# Fitting a minibinder to a Trm112 family protein

The binder covers a largely hydrophobic surface on a Trm112 family protein from Chromatiales. That surface joins a helix and loop near the target's N terminus to a loop much further along the chain, with a few charged residues at its edges.

Target sequence: MIDRKLVEILRCPVTRQAVTVAPKDRLRELNAAIDAGELCHPDGRKVEAPLETALVTSDGSRIYPVRDGIPIMLADEAIVAAPETAQDA

Starting design, an 86-residue minibinder: SEEVDEAEKKFEKILDELPKKDAEKFEKFAKFILEQYGDDMEYVAEAFEAYYESLKNRKGSGGGAEKARRRIKRRFRRLFRRFRRR

This is the structural model for those sequences.
Amino acid sequence: MIDRKLVEILRCPVTRQAVTVAPKDRLRELNAAIDAGELCHPDGRKVEAPLETALVTSDGSRIYPVRDGIPIMLADEAIVAAPETAQDA
Amino acid sequence: SEEVDEAEKKFEKILDELPKKDAEKFEKFAKFILEQYGDDMEYVAEAFEAYYESLKNRKGSGGGAEKARRRIKRRFRRLFRRFRRR
Repeated sequence: MIDRKLVEILRCPVTRQAVTVAPKDRLRELNAAIDAGELCHPDGRKVEAPLETALVTSDGSRIYPVRDGIPIMLADEAIVAAPETAQDA
Repeated sequence: SEEVDEAEKKFEKILDELPKKDAEKFEKFAKFILEQYGDDMEYVAEAFEAYYESLKNRKGSGGGAEKARRRIKRRFRRLFRRFRRR
């Protein structure tokens, strides 16, 4: 489990929203959507691997993976429902 | 600036206090944080401290990693330098 105090300080690099750890039910839904090809990165790249742990923004719009205990707080590595255009950015 | 210097000092102090495997994780996290939040060095320092505390809560035997730490410190000296002069 990622440390609670760390999650409390982390912010989305794009929106500055707080993040929370995805609950198990949410994680299963996210991984099912990844398998179905329904999620991508902002540039439209496919999500290549299932999530073991994920951080979700408060509005649920962006997901950041945690890999090897490292939160991947990178805008390009967000997981989103649709590619983002220059107007959205 | 003073904020960049303080963040760099905190990075190096943390790196010295972590065992090798945790120092490698900290390096990766710190690079992400600098890339994404380098315009807010106060937050960078807070994020470094928070991740350090999360790693410190796990017991591990460190030691013998001084050459790796020196290489990491050199790389980050170059990274922090970019935020001092724009």

All structures and outcomes here are computed, and no affinity is measured.

Binder helix 2 lies along the target's I70 to L74 stretch, helix 3 covers target L6 and I9, and the loop between these helices meets target R11 and P13. Each step applies mutations to the incumbent, the best binder so far, and is compared with it. Mutations made together share one outcome.

## Helices 2 and 3 and their connecting loop

Problem: In step 1, are F29Y, F32D and A50E likely to strengthen binding?

Solution: No, they probably weaken it greatly. Binder F29 rests on target L10 and P71, F32 on target I70, I72 and L74, and A50 on target L6 and I9. The variant has no reliable placement. Adding polar groups to three hydrophobic contacts may cost too much, though any one might be tolerable.

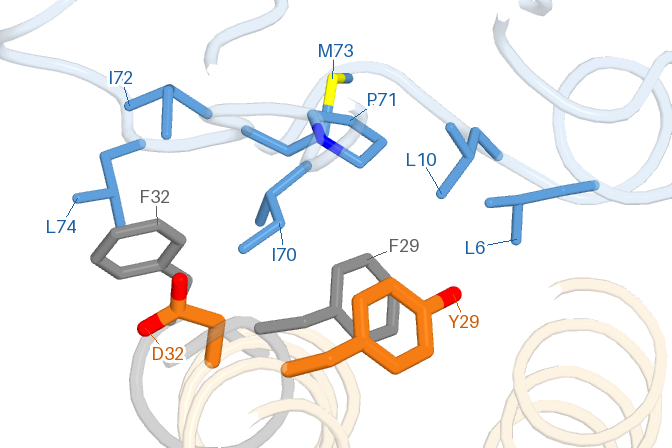
F32D and F29Y near target L10 and I70 to L74, with old side chains gray, new ones orange and target residues blue. The close-ups each come from a single predicted structure, whose polar contacts are dashed; some don't hold up in repeat predictions, and the text doesn't count them.

Problem: May I ask whether step 2, with Q36F, E46Y and N57H, is bad news for binding?

Solution: Yes, the prediction is very bad news. Binder Q36 touches target P13 and L74 and hydrogen-bonds to the A75 backbone, which a phenylalanine side chain cannot do. Binder E46 lies against target I9, and N57 grazes target D3. With the variant's position uncertain, the missing bond is only a suspect.

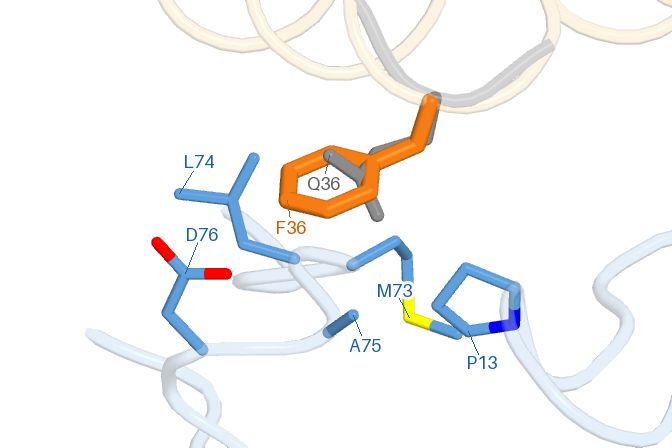
Q36F laid onto the earlier design's pose, near target P13, L74 and A75.

Problem: Step 3, with F29L, F32I and Y37L, would impair recognition of the target. True?

Solution: True, recognition is predicted to suffer severely, and no convincing complex emerges. Three aromatic rings go at once, two from helix 2's hydrophobic face. Leucine also cannot reproduce the hydrogen bond from binder Y37 to the target's R11 backbone.

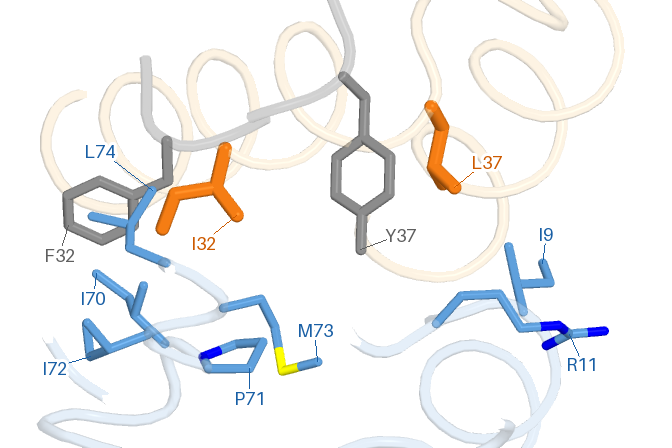
F32I and Y37L near target R11 and I70 to L74.

Problem: True or false: relative to the incumbent, K25L and Y37W in step 4 would favor binding.

Solution: False; they are predicted to disfavor it strongly. Binder L25 still touches target I70 but loses lysine's hydrogen bond to the target's D68 backbone. Binder W37 leans on target R11 and R16, giving up P13 and the R11 backbone bond. Binder Q36 also loses its bond to target A75. Packing apparently fails to replace these three bonds.

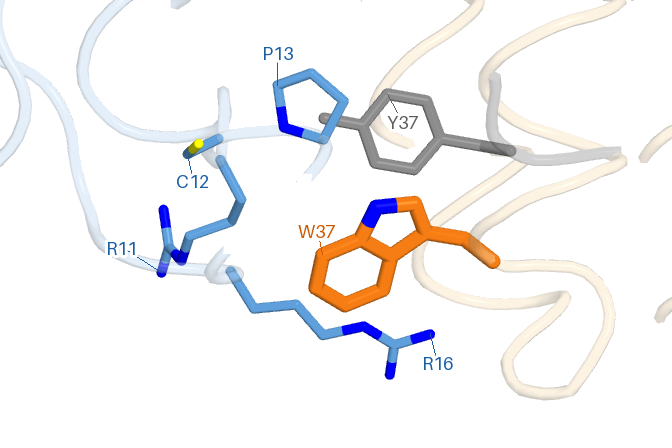
Y37W beside target R11, P13 and R16.

Problem: Could you kindly tell me whether F32D, E35M and Q36D in step 5 improve affinity?

Solution: No, predicted affinity is about steady. Binder D32 keeps only target L74, and M35 loses a faint touch on that residue. However, binder D36 preserves glutamine's contacts, including the target A75 bond, and binder Y37 gains target M73. Aspartate at 32 is thus tolerable here, so it need not be the cause of step 1's loss.

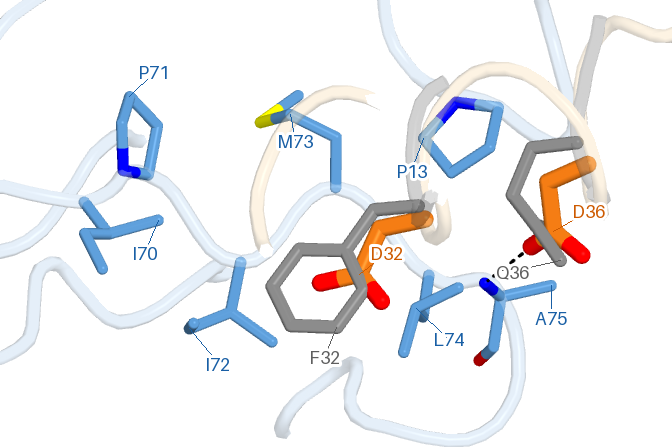
Q36D and F32D near target P13 and I70 to A75.

Problem: Might the step 6 variant, Q36M with E46M, be expected to bind more poorly?

Solution: Yes, far poorer binding is expected. Methionine could in principle suit target L74 and I9, the respective neighbors of these helix 2 and helix 3 positions, yet the variant cannot be placed with confidence. As in step 2, binder position 36 loses its polar tip and 46 its charge.

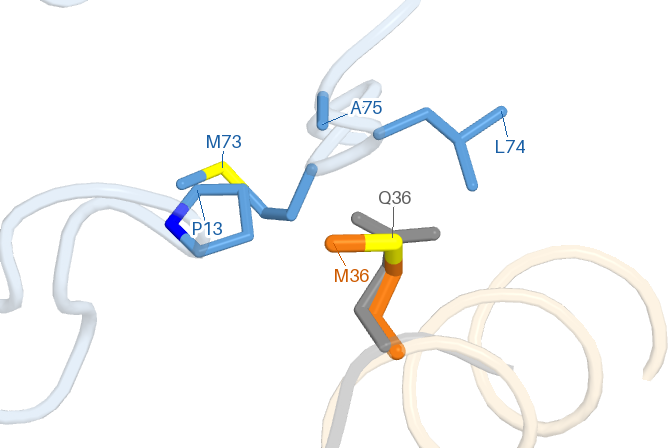
Q36M laid onto the earlier design's pose, beside target P13 and M73 to A75.

Problem: Are F29L and Y51K in step 7 likely to strengthen binding?

Solution: No, they probably weaken it sharply. Binder Y51, on helix 3, covers target L6 and hydrogen-bonds to the G69 backbone. Putting a charge there while shrinking binder F29 plausibly undermines the hydrophobic center of the interface. The variant's own contacts remain unresolved.

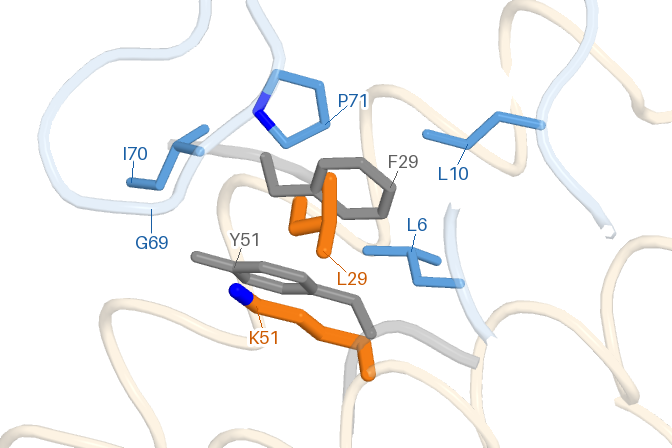
Y51K and F29L near target L6, L10 and G69 to P71.

Problem: If you don't mind my asking, are F32M and Q36L in step 8 bad news for binding?

Solution: Yes, the prediction is bad news. Binder M32 trades target I70 for M73. Binder L36 also reaches target M73 and keeps P13 and L74, while binder F29 picks up target L6. The bond to target A75 is gone, however, which may outweigh the extra packing.

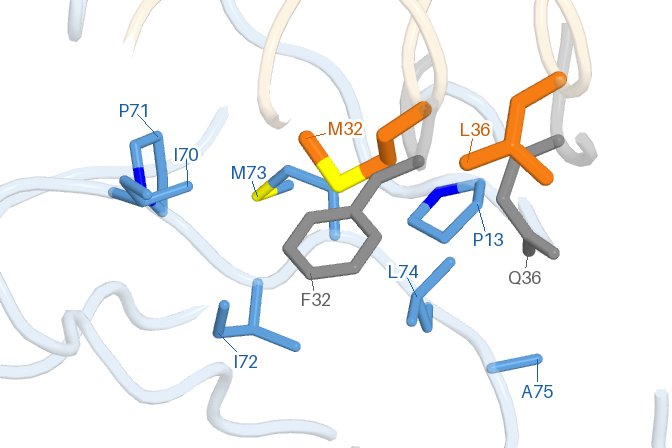
F32M and Q36L near target P13 and I70 to A75.

Problem: Step 9, with F32P, Q36N and D39F, would impair recognition. True?

Solution: True, predicted recognition is impaired. Binder P32 retains only target L74, and proline may distort helix 2. Binder N36 abandons target A75 to hydrogen-bond with R16 and the P13 backbone. In the binder's loop, F39 covers target R11, P13 and R16, where aspartate only brushed R16, while Y37 loses P13. Binder F29 gains target L6, but the new contacts seem insufficient.

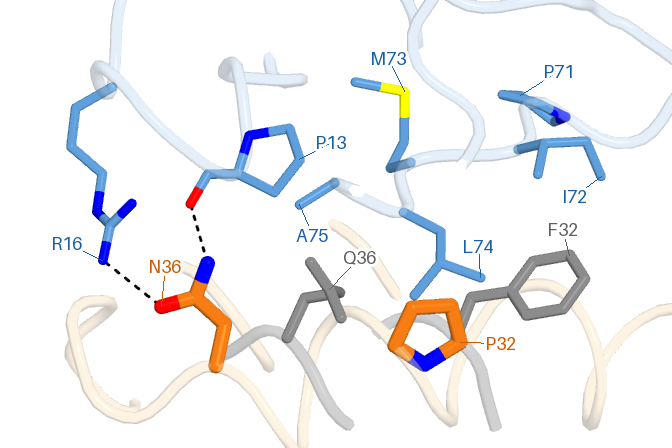
Q36N and F32P near target P13, R16 and P71 to A75.

Problem: True or false: Q36M and A50L in step 10 would favor binding over the incumbent.

Solution: False; the computed outlook is much worse, with no trustworthy binding arrangement. Methionine again removes the polar group facing target A75. Leucine may also crowd target L6 and I9, where the small binder A50 fits.

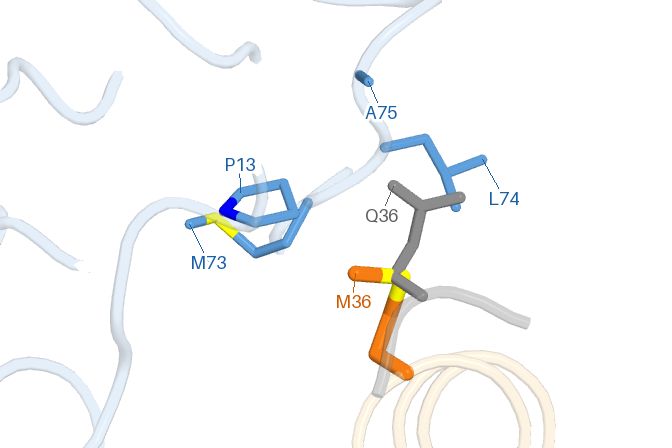
Q36M beside target P13, M73, L74 and A75.

Problem: I'd be much obliged to know whether F29M and Q36N in step 11 improve affinity.

Solution: No, predicted affinity drops steeply, and the binder finds no clear position. Flexible methionine may cover target L10 and P71 less well than a flat ring does. Asparagine at binder position 36 is polar, but step 9 suggests it can stray from target A75.

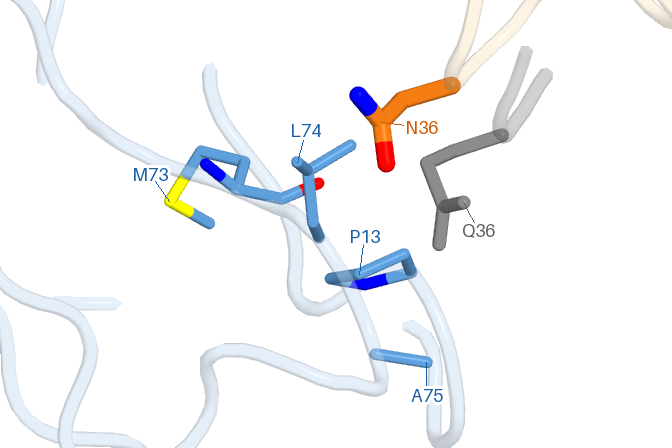
Q36N near target P13 and M73 to A75.

Problem: Might the step 12 variant, with K25R, F32Y and Y51R, be expected to bind more poorly?

Solution: Yes, much poorer binding is expected, and the modelled complex is unreliable. K25R keeps a positive charge near target D68, and F32Y keeps a ring near target I72. Y51R is the most drastic mutation, again replacing the ring beside target L6 with a charge, though its share is not isolated.

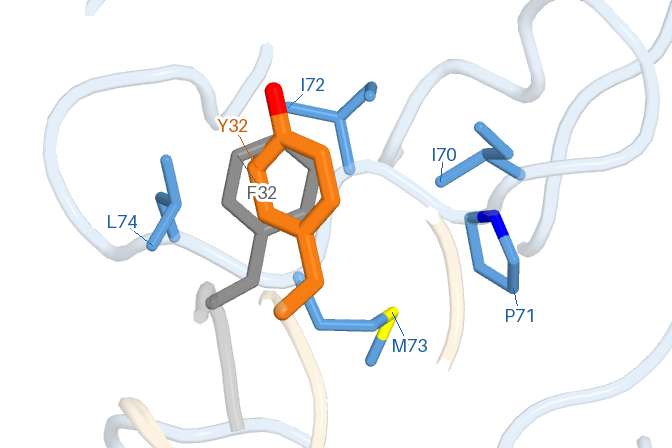
F32Y beside the target's I70 to L74 stretch.

Problem: Are K28V, I33L and Q36R in step 13 likely to strengthen binding?

Solution: No, they probably weaken it heavily. On helix 2, valine shortens the side chain resting on target I70, and binder I33 has no lasting target contact to lose. Arginine may be too long for glutamine's place by target A75. No dependable structure is available to test these ideas.

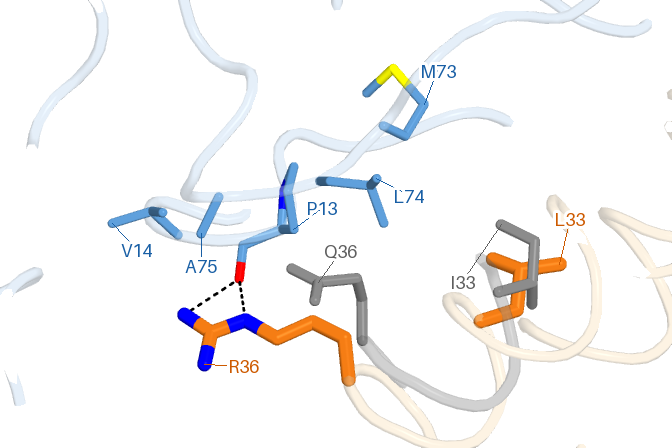
Q36R and I33L near target P13, V14 and M73 to A75.

Problem: May I ask whether K28L, Y43F and E46L in step 14 are bad news for binding?

Solution: Yes, very bad news is predicted, and the binder's placement is unclear. Binder Y43 packs against target I9 and R11 and hydrogen-bonds to both backbones, so removing its hydroxyl is a plausible cost. The leucines also strip charges from the binder beside target I70 and I9.

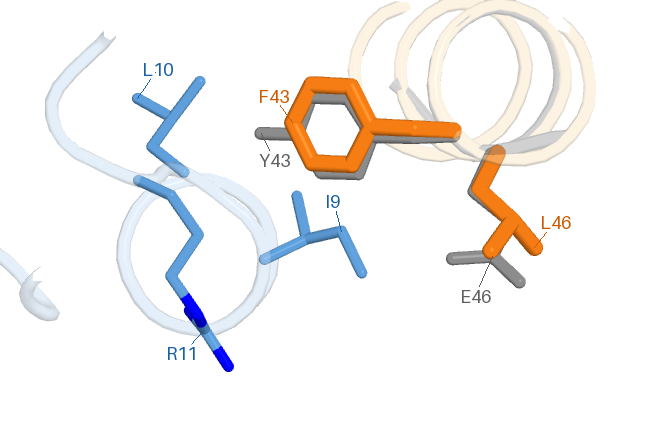
Y43F and E46L laid onto the earlier design's pose, near target I9, L10 and R11.

Problem: Step 15, with F32I and Y37N, would impair recognition. True?

Solution: Not true; recognition is predicted to improve, and this variant becomes the incumbent. Binder I32 exchanges target I70 for M73 while keeping I72 and L74. Binder N37 hydrogen-bonds to target R11 itself, replacing tyrosine's backbone bond and P13 contact. Binder D40 gains a salt bridge with target R11, although binder Y43 loses its bond to target I9. A smaller polar residue may let the loop engage the arginine better, but neither mutation is tested alone.

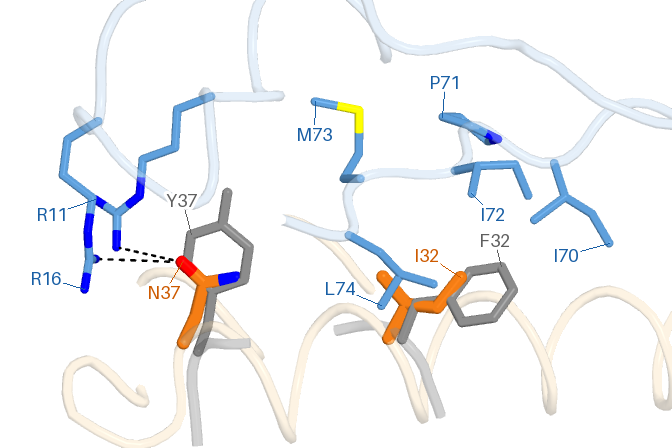
F32I and Y37N near target R11, R16 and I70 to L74.

## The D68 to A75 stretch and the binder's periphery

Problem: True or false: relative to the incumbent, E3A and Y51F in step 16 would favor binding.

Solution: False; predicted binding is essentially unaffected, so the incumbent stays. Binder position 3, in helix 1, has no stable target contact either way. Binder F51 loses the bond to the target's G69 backbone but keeps L6 and adds I70 and P71. Alongside steps 7 and 12, this suggests the ring matters more than its hydroxyl.

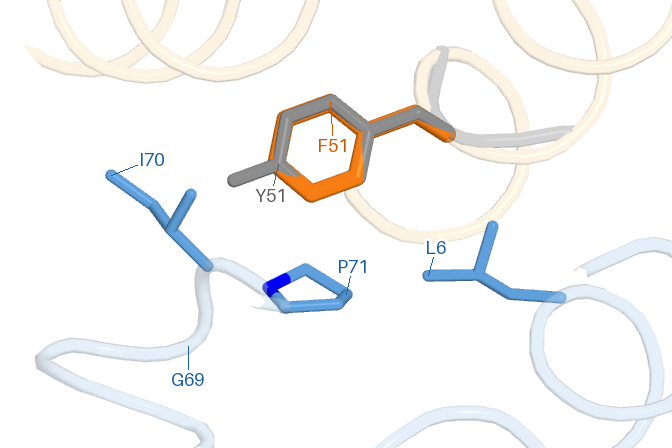
Y51F beside target L6, G69, I70 and P71.

Problem: Could you kindly say whether K25R, Q36E and E46Q in step 17 improve affinity?

Solution: No, computed affinity barely moves, and the mutations are not kept. Binder R25 preserves the incumbent lysine's backbone bond and salt bridge with target D68, and adds I70. Binder E36 retains target P13, L74 and the A75 bond, while binder Q46 stays on target I9. Binder Y43 regains its I9 bond. These conservative swaps appear to do the same jobs.

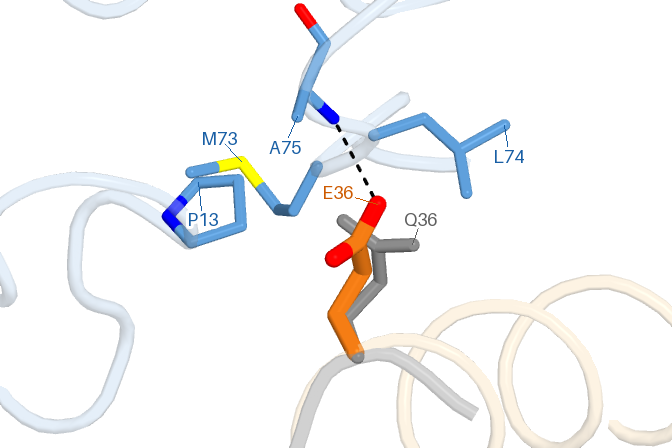
Q36E beside target P13, L74 and A75.

Problem: Might the step 18 variant, with K25L, F29G and A47I, be expected to bind more poorly?

Solution: Yes, far poorer binding is expected, without a credible bound arrangement. Leucine cannot make lysine's polar links to target D68. Glycine removes the ring over target L10 and P71 and may loosen helix 2. On helix 3, isoleucine adds bulk where alanine just skims target I9.

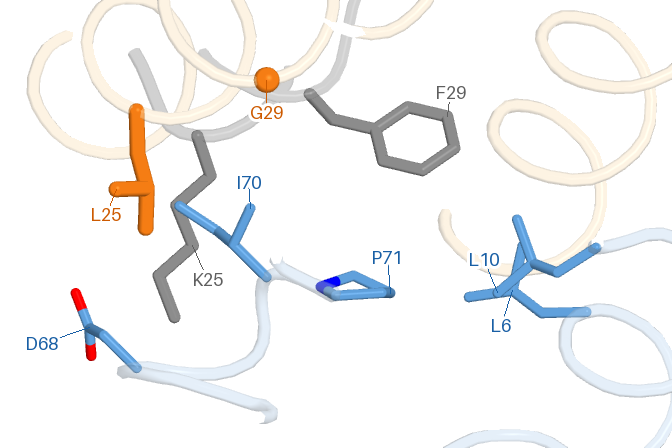
K25L and F29G laid onto the earlier design's pose, near target L10, D68, I70 and P71.

Problem: Are K31E, Y52K and A68L in step 19 likely to strengthen binding?

Solution: Yes, likely, and this variant becomes the incumbent. These binder positions, in helices 2, 3 and 4 respectively, make no persistent target contact before or after. Elsewhere, binder Y43 recovers its bond to the target's I9 backbone, and binder S54 packs against target L6. The effect may be indirect, but the contacts do not explain it well, since that bond also returns in the neutral step 17.

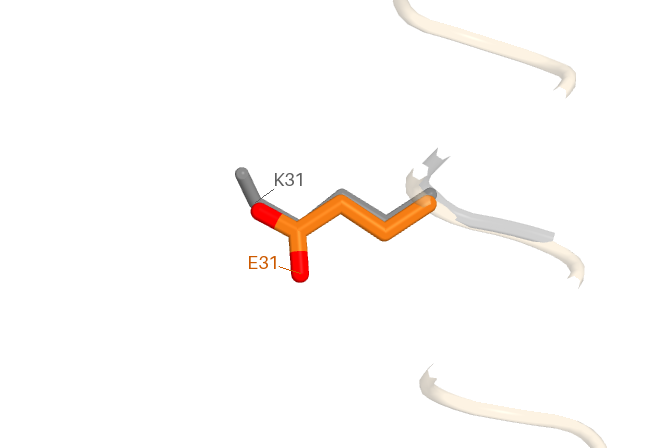
K31E, with no target residue close enough to be drawn.

## The whole interface

The best design overall comes from step 19 and carries K31E, F32I, Y37N, Y52K and A68L. It is predicted to bind better than the starting design, with a confidently modelled interface.

Final design: SEEVDEAEKKFEKILDELPKKDAEKFEKFAEIILEQNGDDMEYVAEAFEAYKESLKNRKGSGGGAEKLRRRIKRRFRRLFRRFRRR

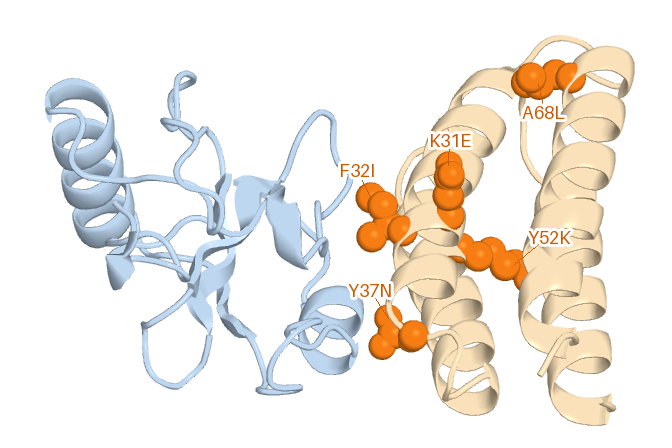
The final complex, with the target pale blue, the binder pale orange and side chains that differ from the start as orange spheres.

The predictions favor a hydrophobic center, with binder F29 on target L10 and P71, an aromatic ring at 51 on target L6, and a small alanine at 50 against target L6 and I9. Binder position 32 is more forgiving, and isoleucine serves well against target I72, M73 and L74.

Around that center, they favor polar side chains with specific partners. Lysine or arginine at binder position 25 pairs with target D68. Glutamine, glutamate or aspartate at 36 holds the target's A75 backbone, and binder Y43 bonds to the target's I9 backbone. In the binder's loop, N37 and D40 engage target R11, while D39 forms a salt bridge with target R16.

The predictions argue against replacing F29, enlarging A50, putting a positive charge at 51, or making binder positions 25, 36, 37 or 46 more hydrophobic. Each warning rests on mutations made in combination, but together they suggest that this target wants close central packing with its surrounding polar contacts intact.